# Nanobody changes at the interface with UPF0235 protein FHP06_08210

The target is UPF0235 protein FHP06_08210 from Actinomycetota.

Target sequence: MRVTIRVRPGARKPEVGGTHDGALVVKVAAVPEGGRATQAALVALAEALGVPRRDVTLVTGMTSRTKIVEIPEESAPVYEALTHLP

Starting nanobody, numbered sequentially along the chain: QVQLQESGGGLVQAGGSLRLSCAASGTISGVFLWGWYRQAPGKERELVAGITRNGGTFYADSVKGRFTISRDNAKNTVYLQMNSLKPEDTAVYYCAVLKRASSSSSYAKIYWGQGTQVTVSS

The predicted pose of the binder on its target:
Amino acid sequence: MRVTIRVRPGARKPEVGGTHDGALVVKVAAVPEGGRATQAALVALAEALGVPRRDVTLVTGMTSRTKIVEIPEESAPVYEALTHLP
Amino acid sequence: QVQLQESGGGLVQAGGSLRLSCAASGTISGVFLWGWYRQAPGKERELVAGITRNGGTFYADSVKGRFTISRDNAKNTVYLQMNSLKPEDTAVYYCAVLKRASSSSSYAKIYWGQGTQVTVSS
Repeated sequence: MRVTIRVRPGARKPEVGGTHDGALVVKVAAVPEGGRATQAALVALAEALGVPRRDVTLVTGMTSRTKIVEIPEESAPVYEALTHLP
Repeated sequence: QVQLQESGGGLVQAGGSLRLSCAASGTISGVFLWGWYRQAPGKERELVAGITRNGGTFYADSVKGRFTISRDNAKNTVYLQMNSLKPEDTAVYYCAVLKRASSSSSYAKIYWGQGTQVTVSS
């Protein structure tokens, strides 16, 4: 399934939860250069969903804070719950 | 590692009330979210209500104002009070918890109860 995420680089620690304009917020410690924030966001999302990193793939938004990501259908219950976190 | 047992389901007339309970046993350290999901025949399982470790609650729009989630930490039990029930609320209701696998892992795991049937007749 495809979901929209909003990446926030430069956070003190990785954190996944809540929404910004309907996009799941993914906070990462990595800086926003060299694709580091993107890769860190996909890792953090996979960890928060409890799925293998290889099952989380970028669809669009390599250079955008707002990204479309492919995740396993089986993770939908966890994804939905994460969107409601404060 | 965590076992969840739902109870309190049954048959009720529209406009009636039911209270679901979910008793947790096993290792509950690391649980950060307790939830109720439901699945009607031929439909996908949907989140109904949840409560966070800090006590924050949230609800699906379809149940907001009618359902109330609560937690009794002394009993490791989560409740769903369902008021003003409608035929559309007919489903199997599942208790769930999201737990981190260990303090050194950020991996979330979801644990499911076996479900309790709720049937709302007109």

All structures and binding effects here are computed rather than measured, and they may be mistaken.

## CDR1, CDR2 and CDR3 along the target's helices

Round 1 makes L33K and F58Y in the starting nanobody, and the complex is predicted to be much less stable. Originally, CDR1's L33 rests on target A81 and CDR2's F58 on target H84. The variant has no reliable pose. A charged lysine may suit the nonpolar A81 poorly, though either change could be responsible.

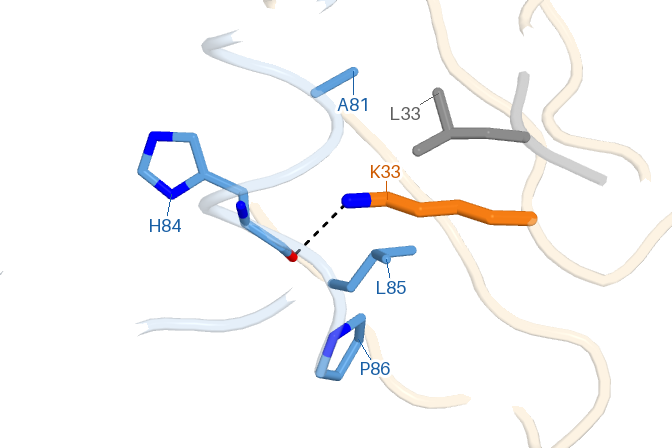
L33K near target A81, H84, L85 and P86, with the old side chain gray, the new one orange and target residues blue. In every panel, a dashed line is a polar contact in that particular model; a bond that most other predictions lack is treated as absent in the text.

In round 2, the F58L and Y107F variant performs far worse than the starting design in the prediction. The changes remove the ring beside target H84 and the hydroxyl from CDR3's Y107, which lies against target E47. No dependable pose emerges, so contacts cannot explain the loss.

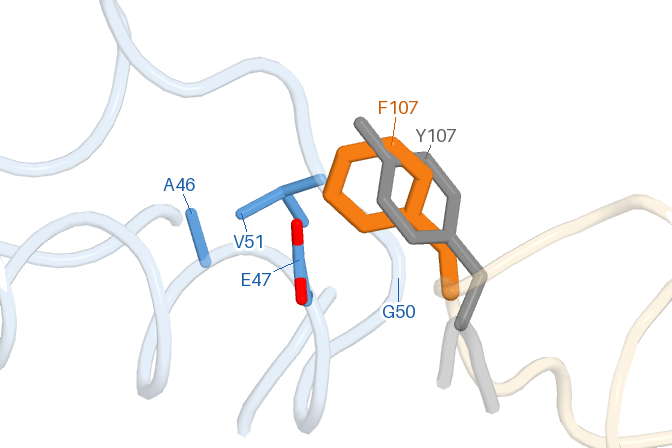
Y107F laid onto the earlier pose, near target A46, E47, G50 and V51.

Round 3 applies F58T and S106M, which are predicted to disfavor binding. T58 keeps contact with target H84 and adds a hydrogen bond, while framework L47 also reaches that histidine. In CDR3, M106 trades serine's hydrogen bond to target E47 for contact with P14 and A44. The gains apparently fail to repay the lost ring or serine bond.

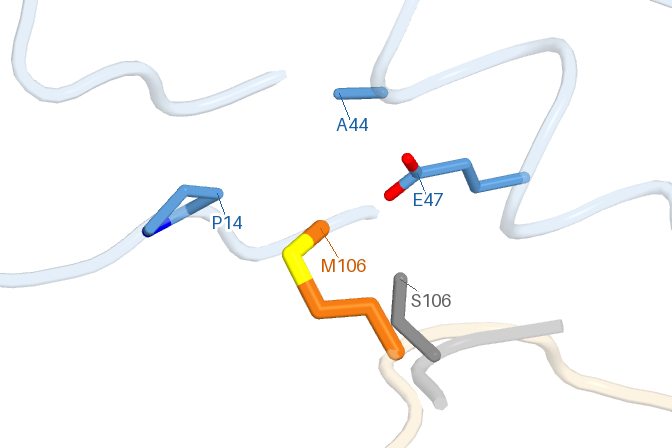
S106M with target P14, A44 and E47.

Round 4 pairs Y107S with I110L, and predicted binding moves upward. The small S107 still touches target E47. L110 keeps isoleucine's contact with target V78 and adds P77, and the binder's L98 now meets target A81 and L85. Less bulk at 107 and a differently branched 110 may let CDR3 settle closer to the helix. This becomes the working design.

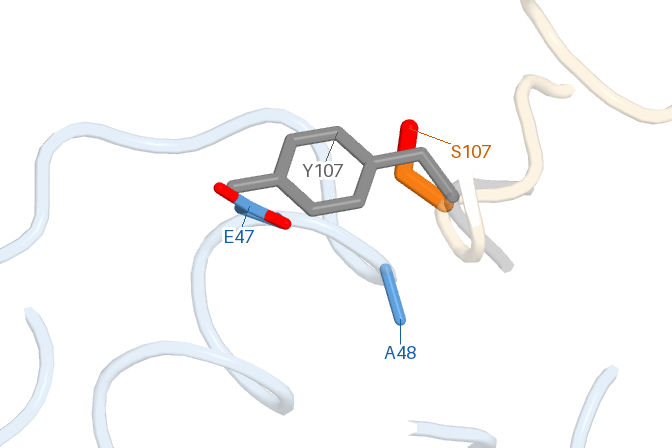
Y107S with target E47 and A48, the old binder laid onto the new pose.

## CDR3 and its neighbors across the target's face

Round 5 builds L33V and S107L into the working design, giving a weaker predicted binder. L107 reaches beyond target E47 to P14, E15 and V16, and the binder's S106 picks up target K13. However, the shorter V33 only grazes target L85, where leucine sat firmly, and L110 loses target P77. Gains on one side may come at the other's expense.

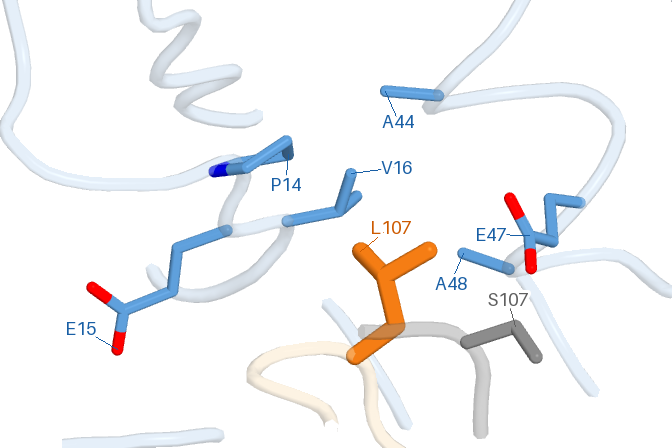
S107L with target P14, E15, V16, A44, E47 and A48.

With N54G and S107Y in round 6, the modelled complex is much less stable. CDR2 gives up a faint touch on target P86. The restored tyrosine spreads from target E47 over P14, V16, A44 and A48, and S106 again meets target K13. The added contacts do not explain the decline; crowding at 107 or a more flexible CDR2 might.

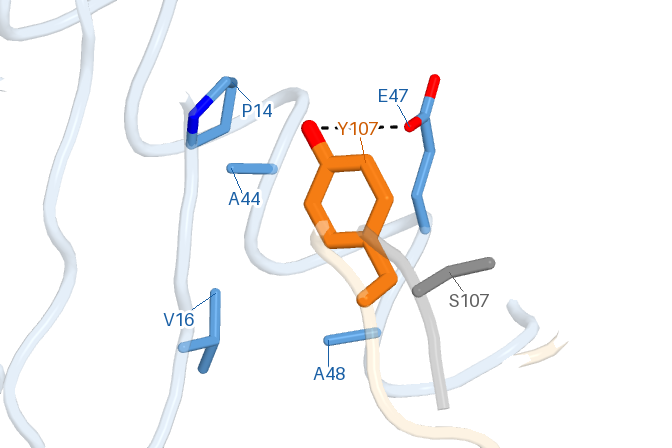
S107Y with target P14, V16, A44, E47 and A48.

Round 7's variant, N54Q with L98Y, is predicted to perform far worse than the working design. Beforehand, N54 just brushes target P86, while CDR3's L98 fits against target A81, L82 and L85. No trustworthy pose remains afterward. A rigid, hydroxyl-bearing ring may fit that nonpolar patch poorly, though the glutamine could contribute.

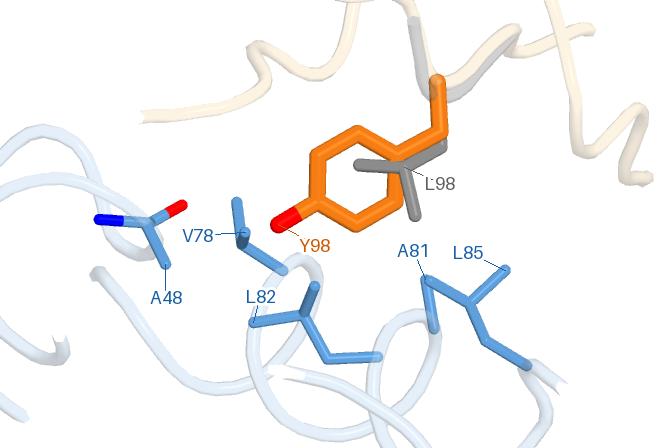
L98Y laid onto the earlier pose, near target A48, V78, A81, L82 and L85.

In round 8, A108M and L110Y strongly disfavor predicted binding. A108 had lightly touched target E47, A48 and L82, and L110 had covered target P77 and V78. The variant cannot be placed with confidence. Enlarging both CDR3 side chains may overfill the space beside the helices.

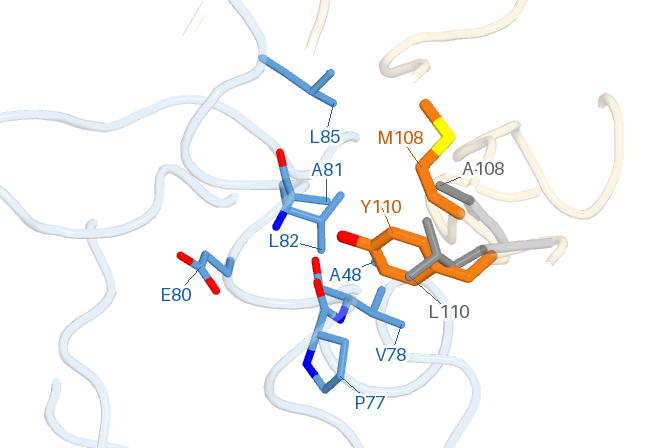
L110Y and A108M laid onto the earlier pose, near target A48, P77, V78, E80, A81, L82 and L85.

Round 9 combines F32L with S106P, and predicted binding rises sharply. In CDR1, L32 preserves phenylalanine's contact with target L85. P106 gives up serine's hydrogen bond to the target's P14 backbone but nestles against P14, A44 and E47. The binder's S107 leaves E47, while T52 gains target P86 and S103 forms a backbone hydrogen bond with target K13. Proline may stiffen CDR3 in a useful shape, although F32L could share the credit. Both changes enter the working design.

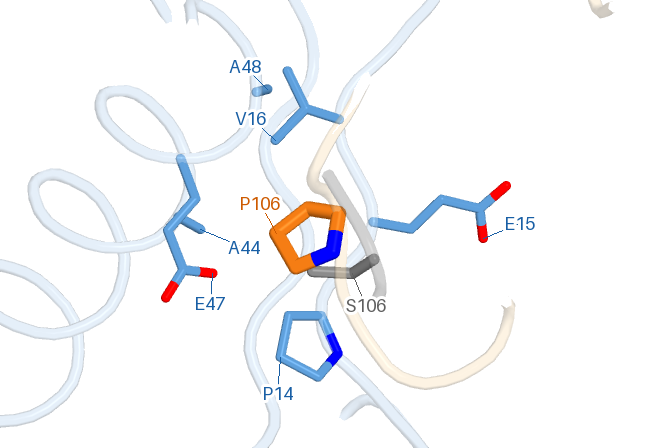
S106P with target P14, E15, V16, A44, E47 and A48.

## The target's C-terminal end and the K13 loop

Round 10 builds T52Y and F58Y into this design, and the result is the weaker binder in the prediction. Where T52 touched target P86, Y52 spans H84, L85 and P86 and hydrogen-bonds to the H84 backbone. Y58 stays on H84, and framework L47 gains a backbone hydrogen bond with target E80. The binder's L33 loses target L85, suggesting that the added bulk disturbs nearby packing.

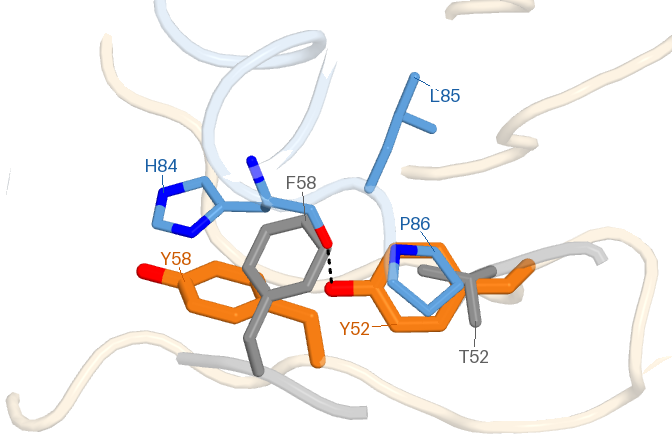
T52Y and F58Y with target H84, L85 and P86.

Given F58I and L98F in round 11, the complex is expected to be far less stable. The original residues cover target H84 and the A81, L82 and L85 patch, respectively, and the variant has no credible pose. Phenylalanine lacks tyrosine's hydroxyl, so ring bulk may be the shared problem at 98, though F58I clouds the comparison.

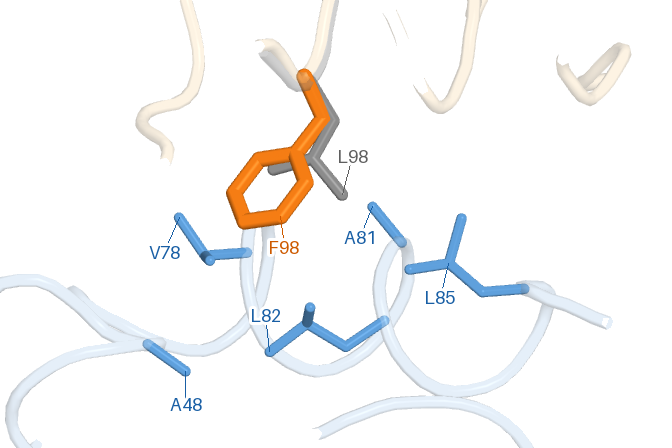
L98F laid onto the earlier pose, near target A48, V78, A81, L82 and L85.

Round 12's L98Y and P106F variant performs far worse than the working design in the model. The pose shifts: Y98 keeps target L82 and L85 but exchanges A81 for A48, and F106 retains only target P14. The binder's L47 and F58 move onto A81. Its L32 loses target L85, and the hydrogen bonds from Y37 to target P77 and S103 to target K13 disappear. The rings seem to fit only by displacing the binder.

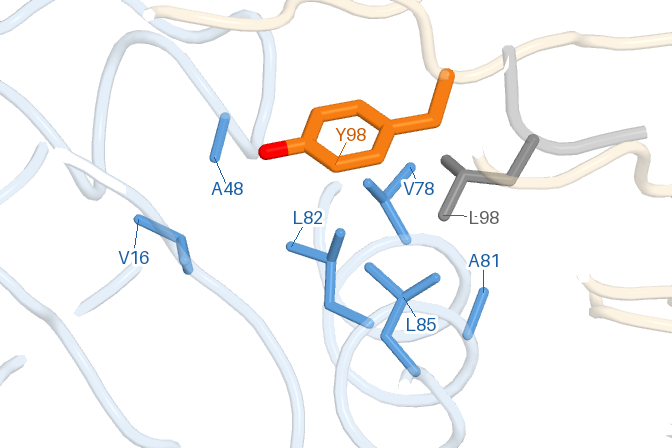
L98Y with target V16, A48, V78, A81, L82 and L85.

Round 13 applies F58Y and S103D, which strongly disfavor binding in the prediction. Y58 still rests on target H84, and CDR3's D103 keeps the backbone hydrogen bond with target K13. No salt bridge appears, despite the opposite charges. The binder's L33 loses target A81, but that hardly explains so large a drop.

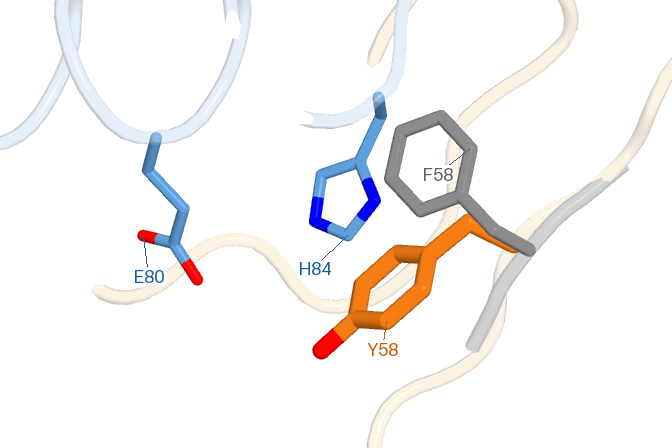
F58Y with target E80 and H84.

For F58L and S103W in round 14, predicted binding falls steeply. L58 maintains contact with target H84, but W103 only skims target K13 and lacks serine's backbone bond. The binder's N54 gains target P86, while L33 loses both target A81 and L85. Weaker attachment through CDR1 and CDR3 together could account for the result.

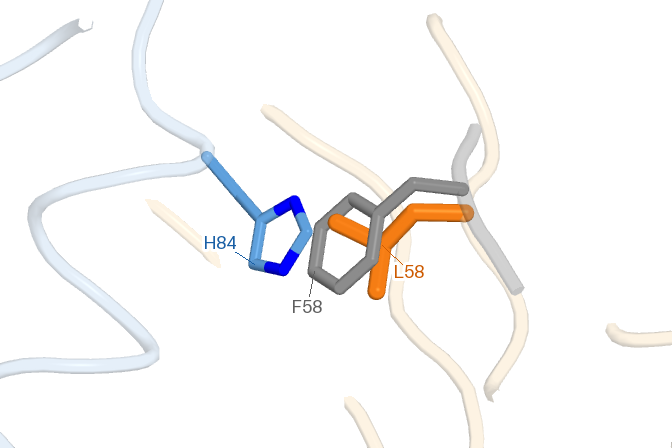
F58L with target H84.

## CDR3 and CDR2 at the two helices

Round 15 introduces P106T and L110I, producing a much weaker predicted binder. T106 keeps target P14 and hydrogen-bonds to E47, but loses proline's contact with A44. I110 holds target V78 without P77, and the binder's S103 loses its bond to target K13. A new polar contact seems a poor substitute for proline's constraint and leucine's reach.

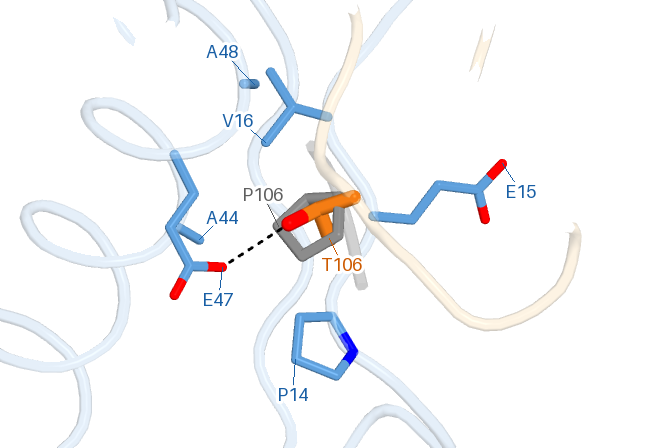
P106T with target P14, E15, V16, A44, E47 and A48.

With A108E and L110V in round 16, the computed complex is much less stable. Alanine only brushed target E47 and A48. E108 reaches target E15 and V16 and bonds to the V16 backbone, but puts its negative charge near E15's. V110 loses target P77 and scarcely reaches V78 or A48. The pose shifts, adding binder L47 contact with target A81 and an S107 hydrogen bond to target E47. Meanwhile, the binder loses Y37's bond to P77, T52's contact with P86 and L98's with A81. Repulsion and poorer packing are both plausible causes.

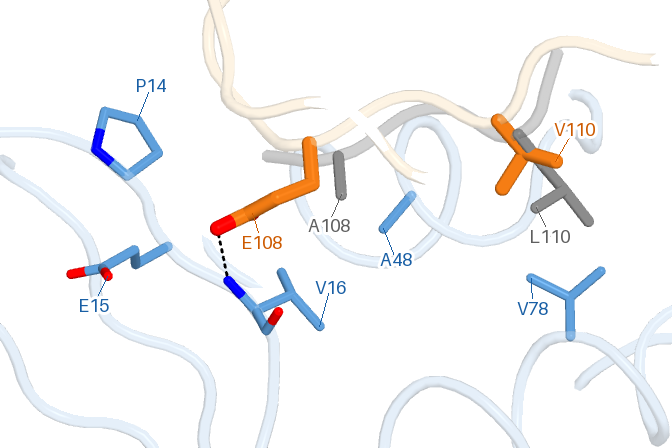
A108E and L110V with target P14, E15, V16, A48 and V78, the old binder laid onto the new pose.

In round 17, the F58Y and S103T variant is predicted to perform worse than the working design. Y58 remains on target H84, the binder's L33 again loses target A81, and T103 has no lasting contact in place of serine's bond to target K13. The decline is milder than round 13's, so alongside Y58, threonine appears less costly than aspartate. The K13 bond does not explain this, since aspartate keeps it.

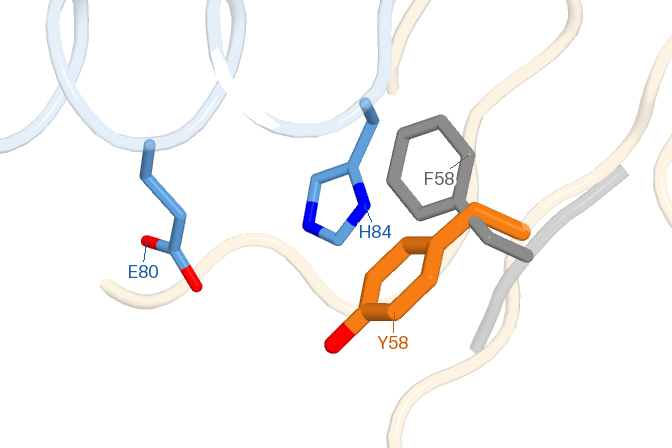
F58Y with target E80 and H84.

Round 18 applies T52R and A108V, which favor predicted binding. R52 exchanges threonine's contact with target P86 for contact with H84 and a hydrogen bond to its backbone. V108 rests on target L82, where alanine only brushed E47 and A48, and the binder's P106 gains target V16. A flexible hydrogen-bond donor and a modest nonpolar enlargement may each help, but their effects are not separated. Both join the working design.

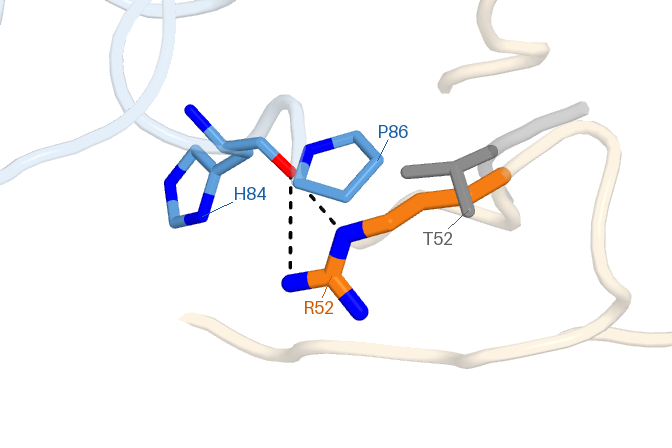
T52R with target H84 and P86.

Round 19 pairs S107N with L110I, and predicted binding moves downward. N107 turns a faint touch on target E47 and A48 into firmer contact with E47 and a hydrogen bond to its backbone. However, I110 again misses target P77 while keeping V78, and P106 loses target V16. The lost nonpolar contacts may outweigh the new bond.

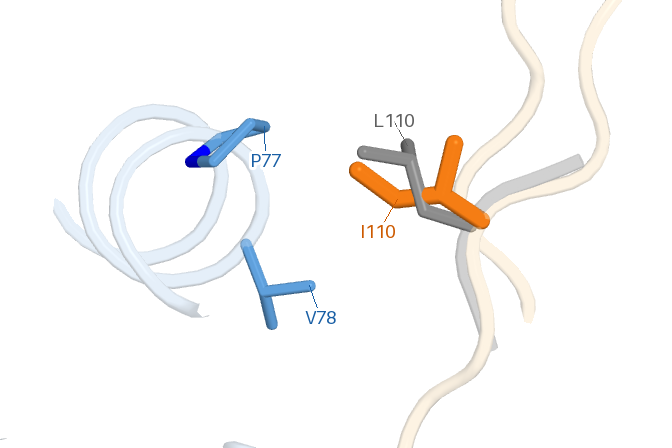
L110I with target P77 and V78.

## The whole interface

The best design is round 18's, carrying F32L, T52R, S106P, Y107S, A108V and I110L. Its interface is modelled with confidence, and it is predicted to bind far better than the starting nanobody.

Final sequence: QVQLQESGGGLVQAGGSLRLSCAASGTISGVLLWGWYRQAPGKERELVAGIRRNGGTFYADSVKGRFTISRDNAKNTVYLQMNSLKPEDTAVYYCAVLKRASSSSPSVKLYWGQGTQVTVSS

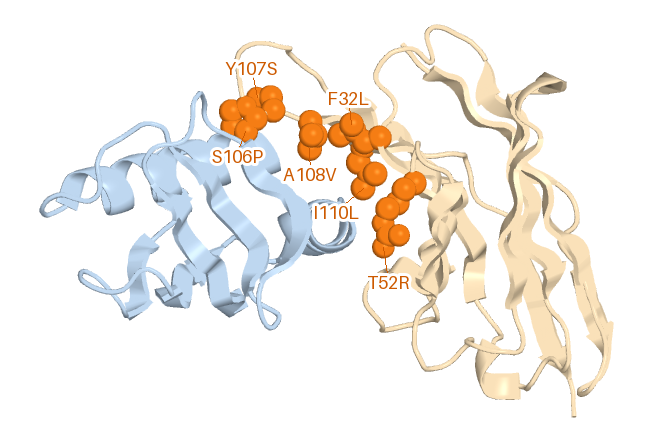
The final complex, with the target pale blue, the binder pale orange and side chains that differ from the start as orange spheres.

Because changes always come in pairs, preferences at single positions are inferences. The predictions favor medium-sized nonpolar side chains along the target's C-terminal helix and tail: binder leucines 32 and 33 on L85, L98 on A81 and L85, V108 on L82, and L110 across P77 and V78. The binder's framework supports these, with Y37 and W112 at target P77 and L47 at target E80.

At target H84, the predictions favor the binder's F58 ring beside R52, which bonds to the backbone. Across the interface, they favor a compact, rigid P106 against target P14, E15, V16, A44 and E47, with small serines at binder positions 103 and 107.

The predictions argue against aromatic rings at binder position 98, branching next to the backbone or a ring at 110, a long or acidic side chain at 108, and replacing L33 or F58. Extra contacts or hydrogen bonds often accompany weaker predicted binding, particularly when existing nonpolar packing is lost.